Side-chain replacements in a nanobody against an S-type pyocin family protein

The target is an S-type pyocin family protein from Caulobacteraceae, or possibly one domain of it.

Target sequence: MLTASRRETVDDKIARLYQRNGADFGAGSAEDYLDKVTAFTAKPPRDAETVKRPNGDTLIYQASTNTFAVVARDGTPRTMFKPTTGADYWAEQKTAAPRFGQRRQSTPTAG

Starting nanobody, numbered sequentially along the chain: QVQLQESGGGLVQPGGSLRLSCAASGFLLSYYPMYWVRQAPEKGLEWVSTILSKSGSTYYKDSVKGRFTVSRDNAKNTLYLQMNSLKPEDAAQYYCATFSFSSGGLISYRGQGTQVTVSS

Predicted structure:
């Protein structure tokens, strides 16, 4: 059994993500959900839009299925779900992506 | 204790072949998607290949598709990467990996790696 940090095991974290998102993707188990996330991020659909973060993450959005996912440069899937606000969520993510991981800064206009 | 141990790397000429192995202990690799990743000098880790836990479906980085084959032997708890038609750009430290979810993303587990060197 793999051990996660802090107060959760690997199985607990997988179960939590599965509980939250699995039904939207027809996953029958937490392991099935993990496979679906991995498949989507390993080979994003041709109609999906992608944007990179400065840390090397790739954001993926498929409007036809309302599916949003994040994958690291090494192929690690970070999340996959169907955002409640659909394309509006994707627009927010695209706008935020260049600044991901940066500290908040003062704007040049101070106002 | 979870351990992954890669082996089978070495020096090969362009066009040659190598088969990498990844022996897993402390968990059953059939319950998790398994990955091959690599790291070349002055580059970060890059994804190479994946095999899914339930379906056994395989996925490849475009630059290795058709040349590399990932497979596993669940009875031996071992993952393999058959690498054919090797090119100088394939030279890297190769790792097998699996993941767990955590706050902020997945935590990866990987071994010490095995070096693949391609020289003319």

All structures and binding effects described here are predicted by computation, and none has been measured.

Step 1. P33->K replaces a proline in the binder's CDR1 that rests against L34 and T38 on a target helix. The predicted interface is less stable than that of the starting design, which remains the current lead. The variant cannot be placed on the target with confidence, so its contacts are unknown. A long, charged lysine probably fits poorly where the compact proline ring meets the helix.

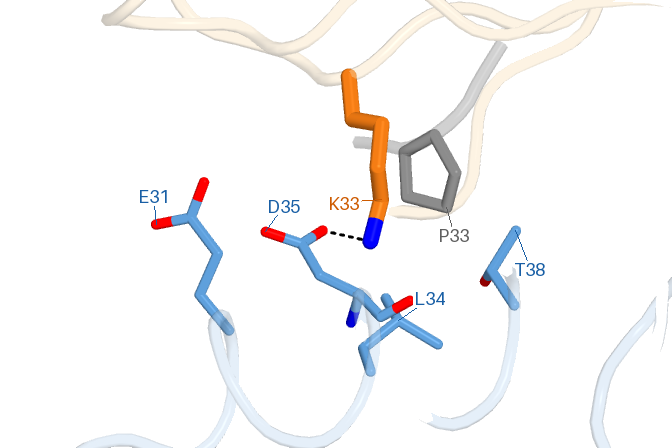
P33->K beside target E31, L34, D35 and T38, with the old side chain in gray, the new one in orange and target residues in blue. Dashes in these pictures mark polar contacts in a single prediction; the description keeps to bonds found in a majority of the models.

Step 2. Y59->K/F101->L changes two aromatic residues of the binder: Y59 in CDR2 lies against target A39, A42 and K43, and F101 in CDR3 against target I14 and L34. For binding, the pair is predicted to be detrimental, and it is dropped. No reliable pose emerges. Lysine may be repelled by target K43, and leucine offers less nonpolar surface than phenylalanine, but the two effects cannot be separated.

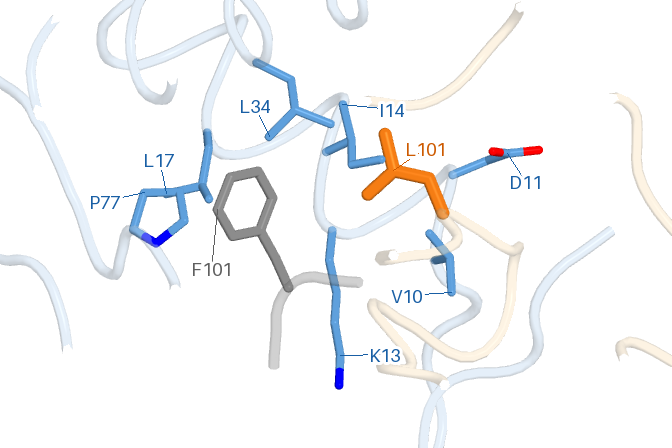
F101->L, with the variant laid onto the earlier pose, among target residues including K13, I14, L17 and L34.

Step 3. Y31->I alters a CDR1 residue that only grazes target E31. Predicted binding improves, and the variant becomes the current lead. The isoleucine makes no persistent contact with the target, so the contacts do not explain the gain.

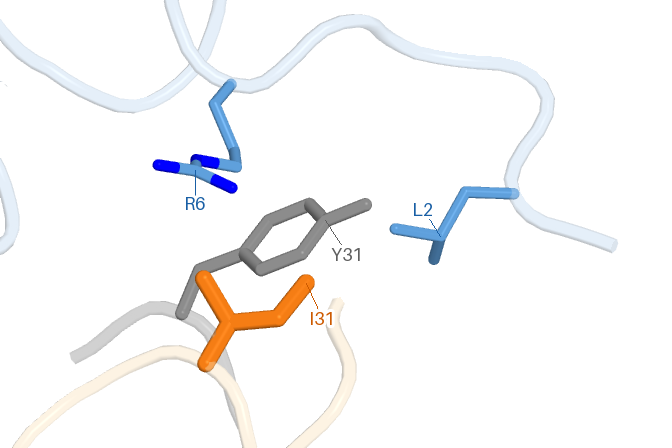
Y31->I, shown with target L2 and R6.

Step 4. S53->G/L106->I replaces a CDR2 serine that hydrogen-bonds to target D35 and a CDR3 leucine that leans on target T76. This variant is expected to bind less tightly than the current lead and is not kept. The binder shifts: G53 hardly reaches D35, I106 has no stable contact, and binder F101 loses the contact it has with target K13 in the lead. Removing the serine hydroxyl, moving the branch point at position 106, or both could be responsible.

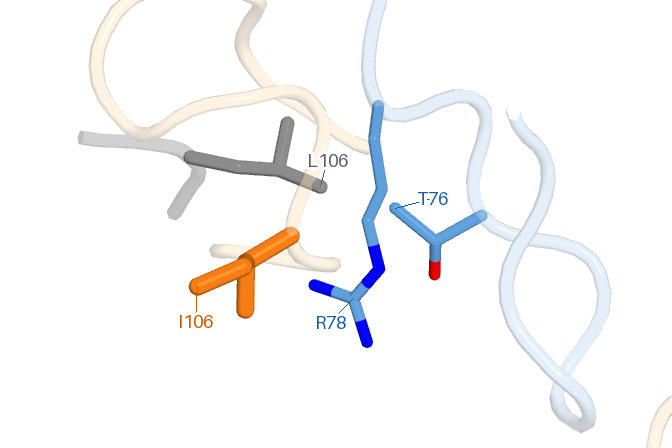
L106->I near target T76 and R78, with the old binder laid onto the new pose.

Step 5. F99->N/S102->R acts on CDR3, where F99 sits against target T76 and the backbone of S102 hydrogen-bonds to target D11. The modelled interface is less stable, so the lead stands. N99 touches target L34 instead, R102 keeps the backbone bond, and binder W47 loses a main-chain hydrogen bond with target R73. Because the bond at position 102 survives, loss of the phenyl ring is the more obvious suspect, though it is not tested alone here.

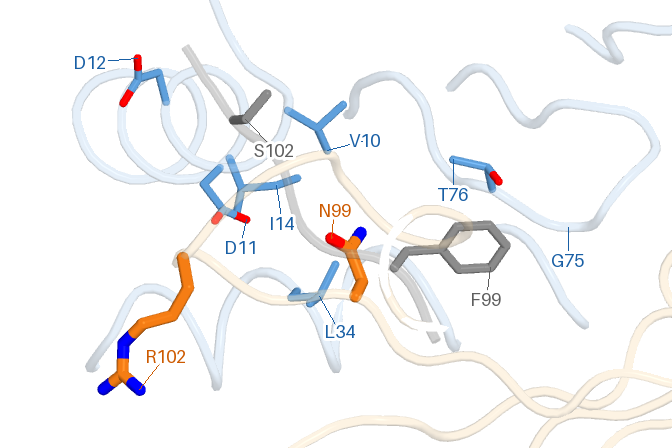
F99->N/S102->R among target residues including D11, L34 and T76.

Step 6. F99->E puts an acid in place of the binder ring that contacts target T76. The computed effect on binding is strongly detrimental, and F99 stays. The variant has no well-defined position on the target. The result suggests that this site needs nonpolar bulk, since a carboxylate is costly to remove from water without a positive partner.

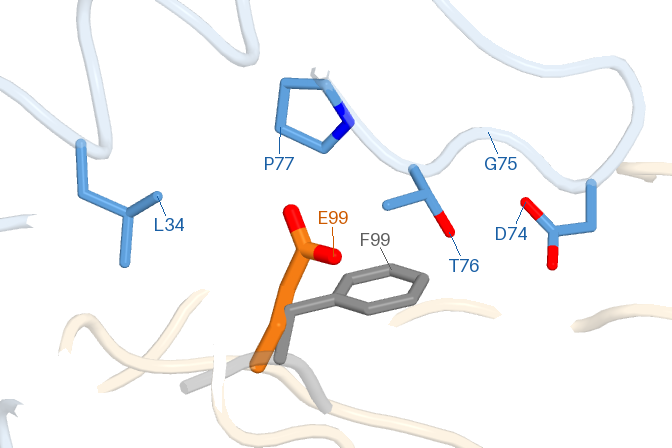
F99->E, with the variant laid onto the earlier pose, near target L34 and D74 to P77.

Step 7. P33->L/Y35->P/L52->I/L106->D touches all three binder loops. P33, Y35 and L52 all contact target T38, Y35 with a hydrogen bond, while P33 also meets target L34 and L106 meets target T76. Predicted binding worsens sharply, and the set is discarded. No dependable complex is obtained. Disturbing several neighbours of T38, putting proline into a likely strand and charging a nonpolar contact could each contribute.

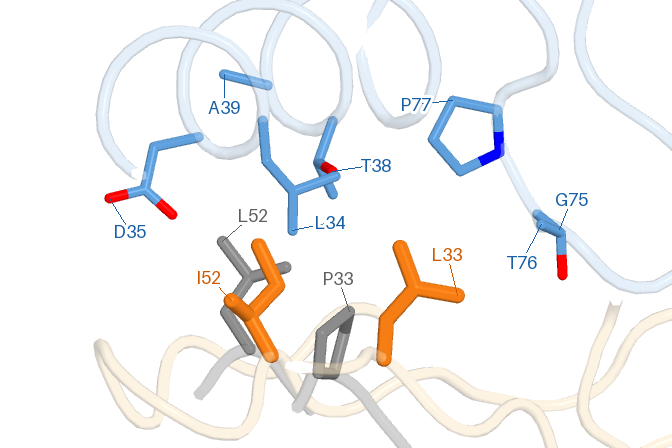
P33->L/L52->I among target residues including L34, D35, T38 and A39.

Step 8. L29->D/F99->N/S102->K/S103->D changes two binder residues with no lasting target contact, L29 and S103, along with F99, which rests on target T76, and S102, whose backbone bonds to target D11. The variant is predicted to bind less tightly than the current lead, which is retained. Its placement is uncertain. As in steps 5 and 6, a polar residue at position 99 accompanies a loss, although the three new charges may also matter.

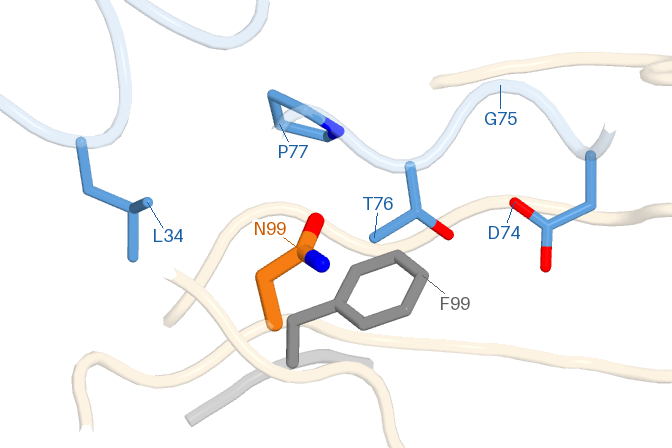
F99->N beside target L34 and D74 to P77.

Step 9. The replacements are P33->H/Y59->L/S100->H/S102->Q. In the lead, P33 meets target L34 and T38, Y59 covers target A39, A42 and K43, S100 brushes target V10 and D11, and the S102 backbone bonds to D11. The resulting interface is computed to be far less stable, and nothing is carried forward. The binder settles into no clear pose. Crowding by either histidine or loss of the tyrosine ring is plausible, but this step cannot distinguish them.

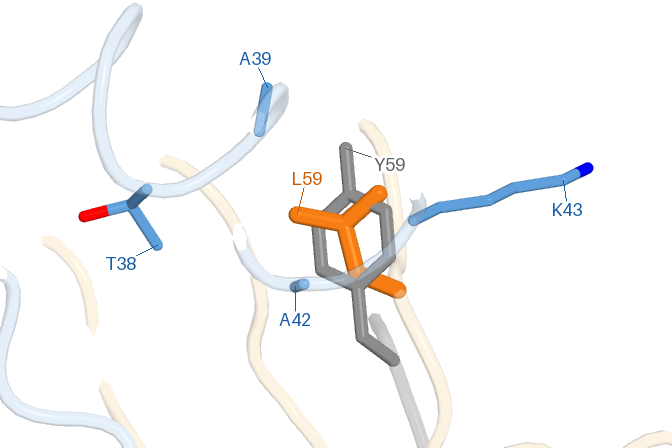
Y59->L beside target T38, A39, A42 and K43.

Step 10. Y59->R changes only the CDR2 tyrosine lying over target A39, A42 and K43. As far as predicted binding goes, it is detrimental, and Y59 stays. The new contacts cannot be assigned reliably. A ring probably suits the two alanines and the aliphatic part of K43 better than a flexible cation does, in keeping with the lysine variant in step 2.

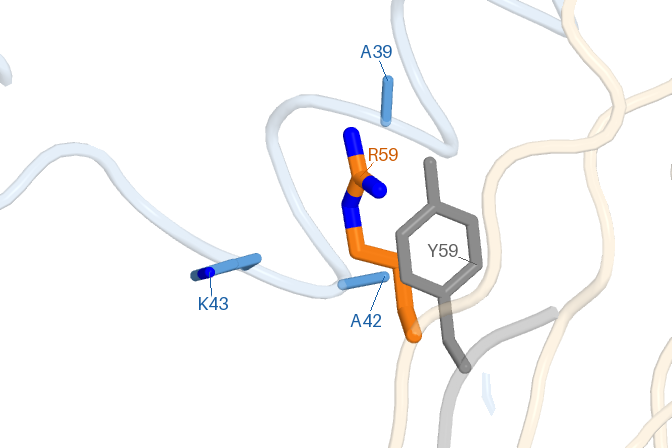
Y59->R beside target A39, A42 and K43.

Step 11. S53->Y puts a large ring in place of the CDR2 serine that hydrogen-bonds to target D35. Modelled binding worsens, and the serine is kept. Y53 lies against target E31 and D35 without that bond, and the pose shifts. Binder K54 gains a salt bridge to target D32, and binder T50 and F99 reach target T38 and V10, respectively. However, binder F99 and L106 both leave target T76, and F101 leaves target K13. Together with step 4, this suggests that a small hydrogen-bond donor suits D35, and that new contacts need not repay those displaced.

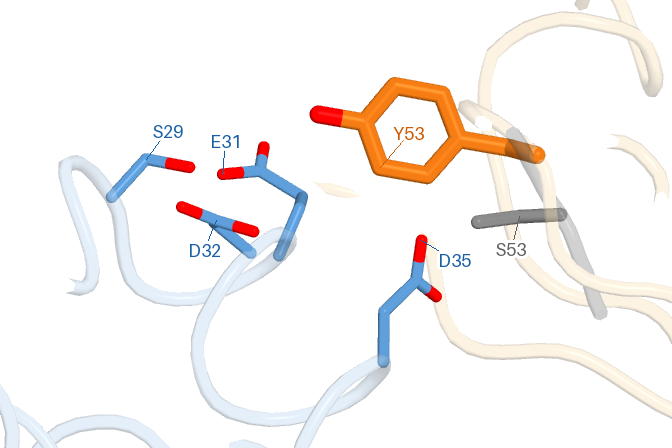
S53->Y with target S29, E31, D32 and D35.

Step 12. F101->Y/S103->R alters CDR3, where F101 in the current lead contacts target D11, K13, I14 and L17 and S103 has no regular partner. The variant is expected to bind less tightly than the lead and is set aside. Y101 hydrogen-bonds to the backbone of target P77, bonds through its own backbone to D11, and exchanges L17 for target T76, while R103 stays free of the target. The added bonds may not offset the lost nonpolar contact, or the arginine may carry a cost that the contacts do not show.

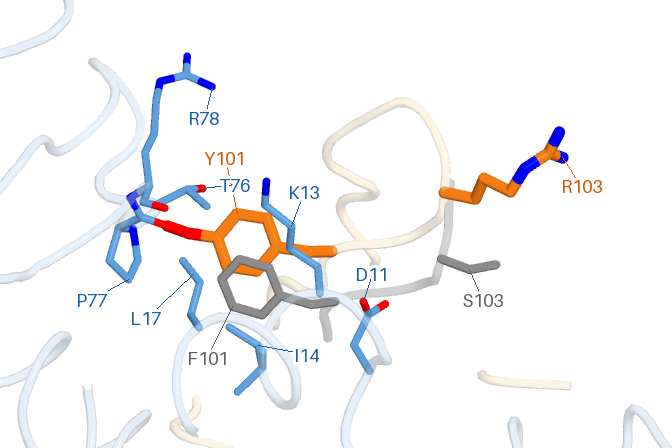
F101->Y/S103->R among target residues including D11, K13, L17, T76 and P77.

Step 13. P33->H, now alone, replaces the binder proline that meets target L34 and T38. The predicted interface is much less stable, and the lead is unchanged. No trustworthy pose is found. The imidazole is probably too bulky or polar for this spot, and this replacement could by itself account for the loss in step 9.

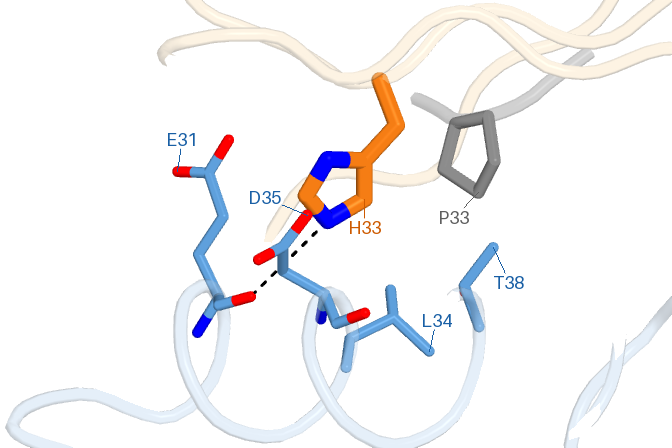
P33->H beside target E31, L34, D35 and T38.

Step 14. L28->I/F101->Y/L106->F/I107->V combines one CDR1 and three CDR3 replacements. Beforehand, L28 touches target L2, F101 touches target D11, K13, I14 and L17, L106 touches target T76, and I107 has no consistent contact. For binding, the combination is predicted to be highly beneficial, and it becomes the current lead. In a shifted pose, F106 nestles against target L17, V37, P77 and R78 and forms a main-chain hydrogen bond with R78. I28 meets target R7 and E8, Y101 retains K13 and L17, and V107 skims T76. Binder F99 moves from T76 to target L34, and binder Y35 trades its hydrogen bond to target T38 for one to the backbone of target G75. The larger ring at position 106 plausibly fills a nonpolar patch between two helices and a strand, but no single replacement can be credited.

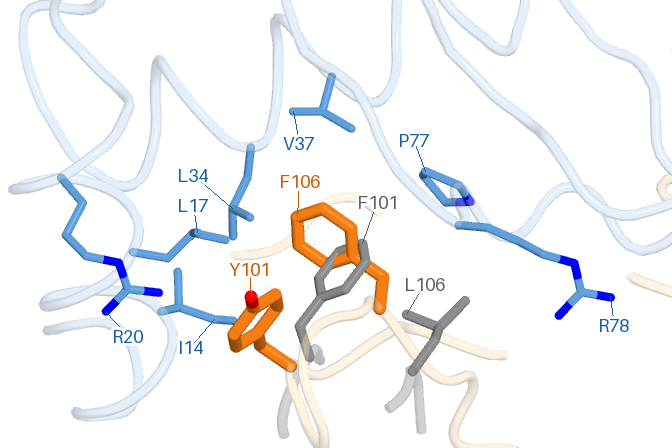
F101->Y/L106->F near target L17, V37, P77 and R78, with the old binder laid onto the new pose.

Step 15. P33->F places a large nonpolar ring at the binder position that still contacts target L34 and T38. Computed binding worsens greatly, so proline stays. The variant's orientation on the target is unresolved. Lysine, histidine and phenylalanine each lose as single replacements despite their different chemistry, which points to limited room or a need for proline's backbone constraint.

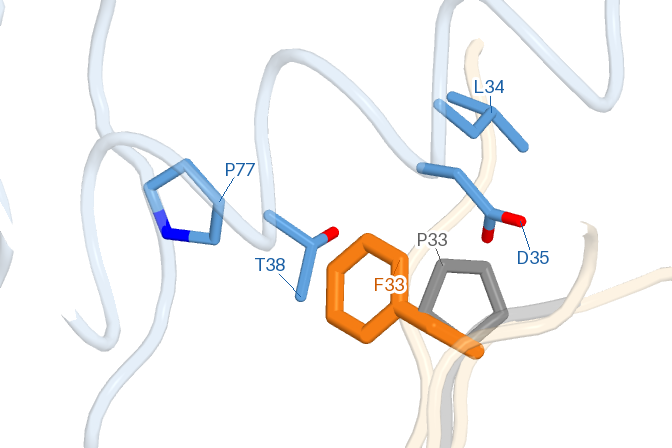
P33->F, with the variant laid onto the earlier pose, beside target L34, D35, T38 and P77.

Step 16. L29->F/Y101->E changes a CDR1 leucine without a stable target contact and the CDR3 tyrosine lying against target K13 and L17. The variant is predicted to bind more tightly than the current lead and takes its place. F29 also lacks a stable contact, and E101 keeps both neighbours. Binder V2 gains target V10, and binder I28 moves from target E8 to D11, adding a backbone hydrogen bond. Binder Y32 loses its packing against V10, and Y35 its bond to target G75. Glutamate may complement the charge of K13, while F29 may reshape CDR1.

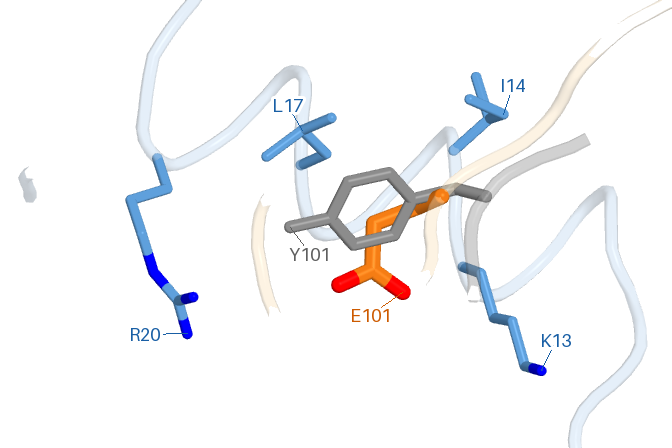
Y101->E with target K13, I14, L17 and R20.

Step 17. E101->I swaps the binder glutamate beside target K13 and L17 for a branched hydrocarbon. The modelled interface is less stable, and E101 is retained. Isoleucine touches the same two residues, so the contacts alone do not explain the difference. Loss of a favorable charge near K13 is a reasonable inference, although no salt bridge is modelled there.

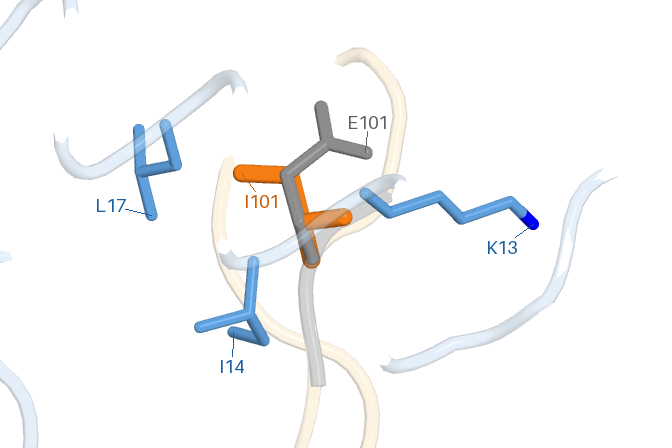
E101->I with target K13, I14 and L17.

The best design overall is the lead from step 16, which carries L28->I/L29->F/Y31->I/F101->E/L106->F/I107->V relative to the start. It is predicted to bind far better than the starting design, and its interface is modelled with confidence.

Final sequence: QVQLQESGGGLVQPGGSLRLSCAASGFIFSIYPMYWVRQAPEKGLEWVSTILSKSGSTYYKDSVKGRFTVSRDNAKNTLYLQMNSLKPEDAAQYYCATFSESSGGFVSYRGQGTQVTVSS

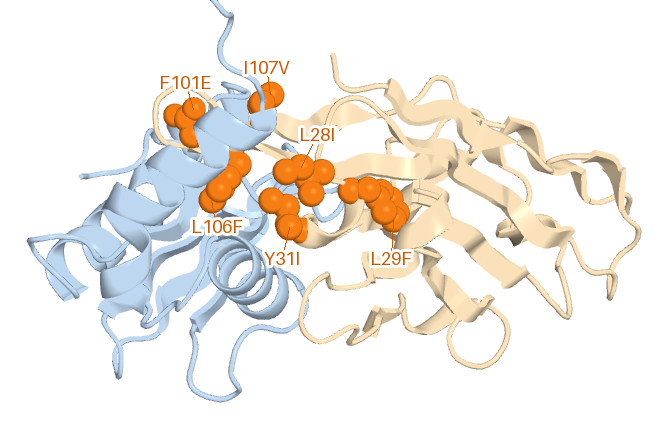
The whole final complex, with the target in pale blue, the binder in pale orange and the side chains that differ from the start as orange spheres.

The predictions favor compact binder residues against the target helix bearing L34, D35 and T38: proline at position 33, and serine at 53 to hydrogen-bond with D35. They favor tyrosine at 59 over target A42 and K43, and phenylalanine at 99 and 106 against the nonpolar surface formed by target L17, L34, V37 and P77, though support for F106 comes only from a combined step. At position 101, beside target K13, glutamate is preferred to isoleucine, and at 31 isoleucine is preferred to tyrosine. Binder I28, Y32 and S100 add hydrogen bonds around target V10 and D11, and framework V37, L45 and W47 cover target D74, but none of these is tested alone.

The predictions disfavor larger side chains at binder positions 33 and 53, a positive charge at 59, and polar or acidic replacements for F99. They also argue against judging a design by an added hydrogen bond or salt bridge when existing packing is lost along with it.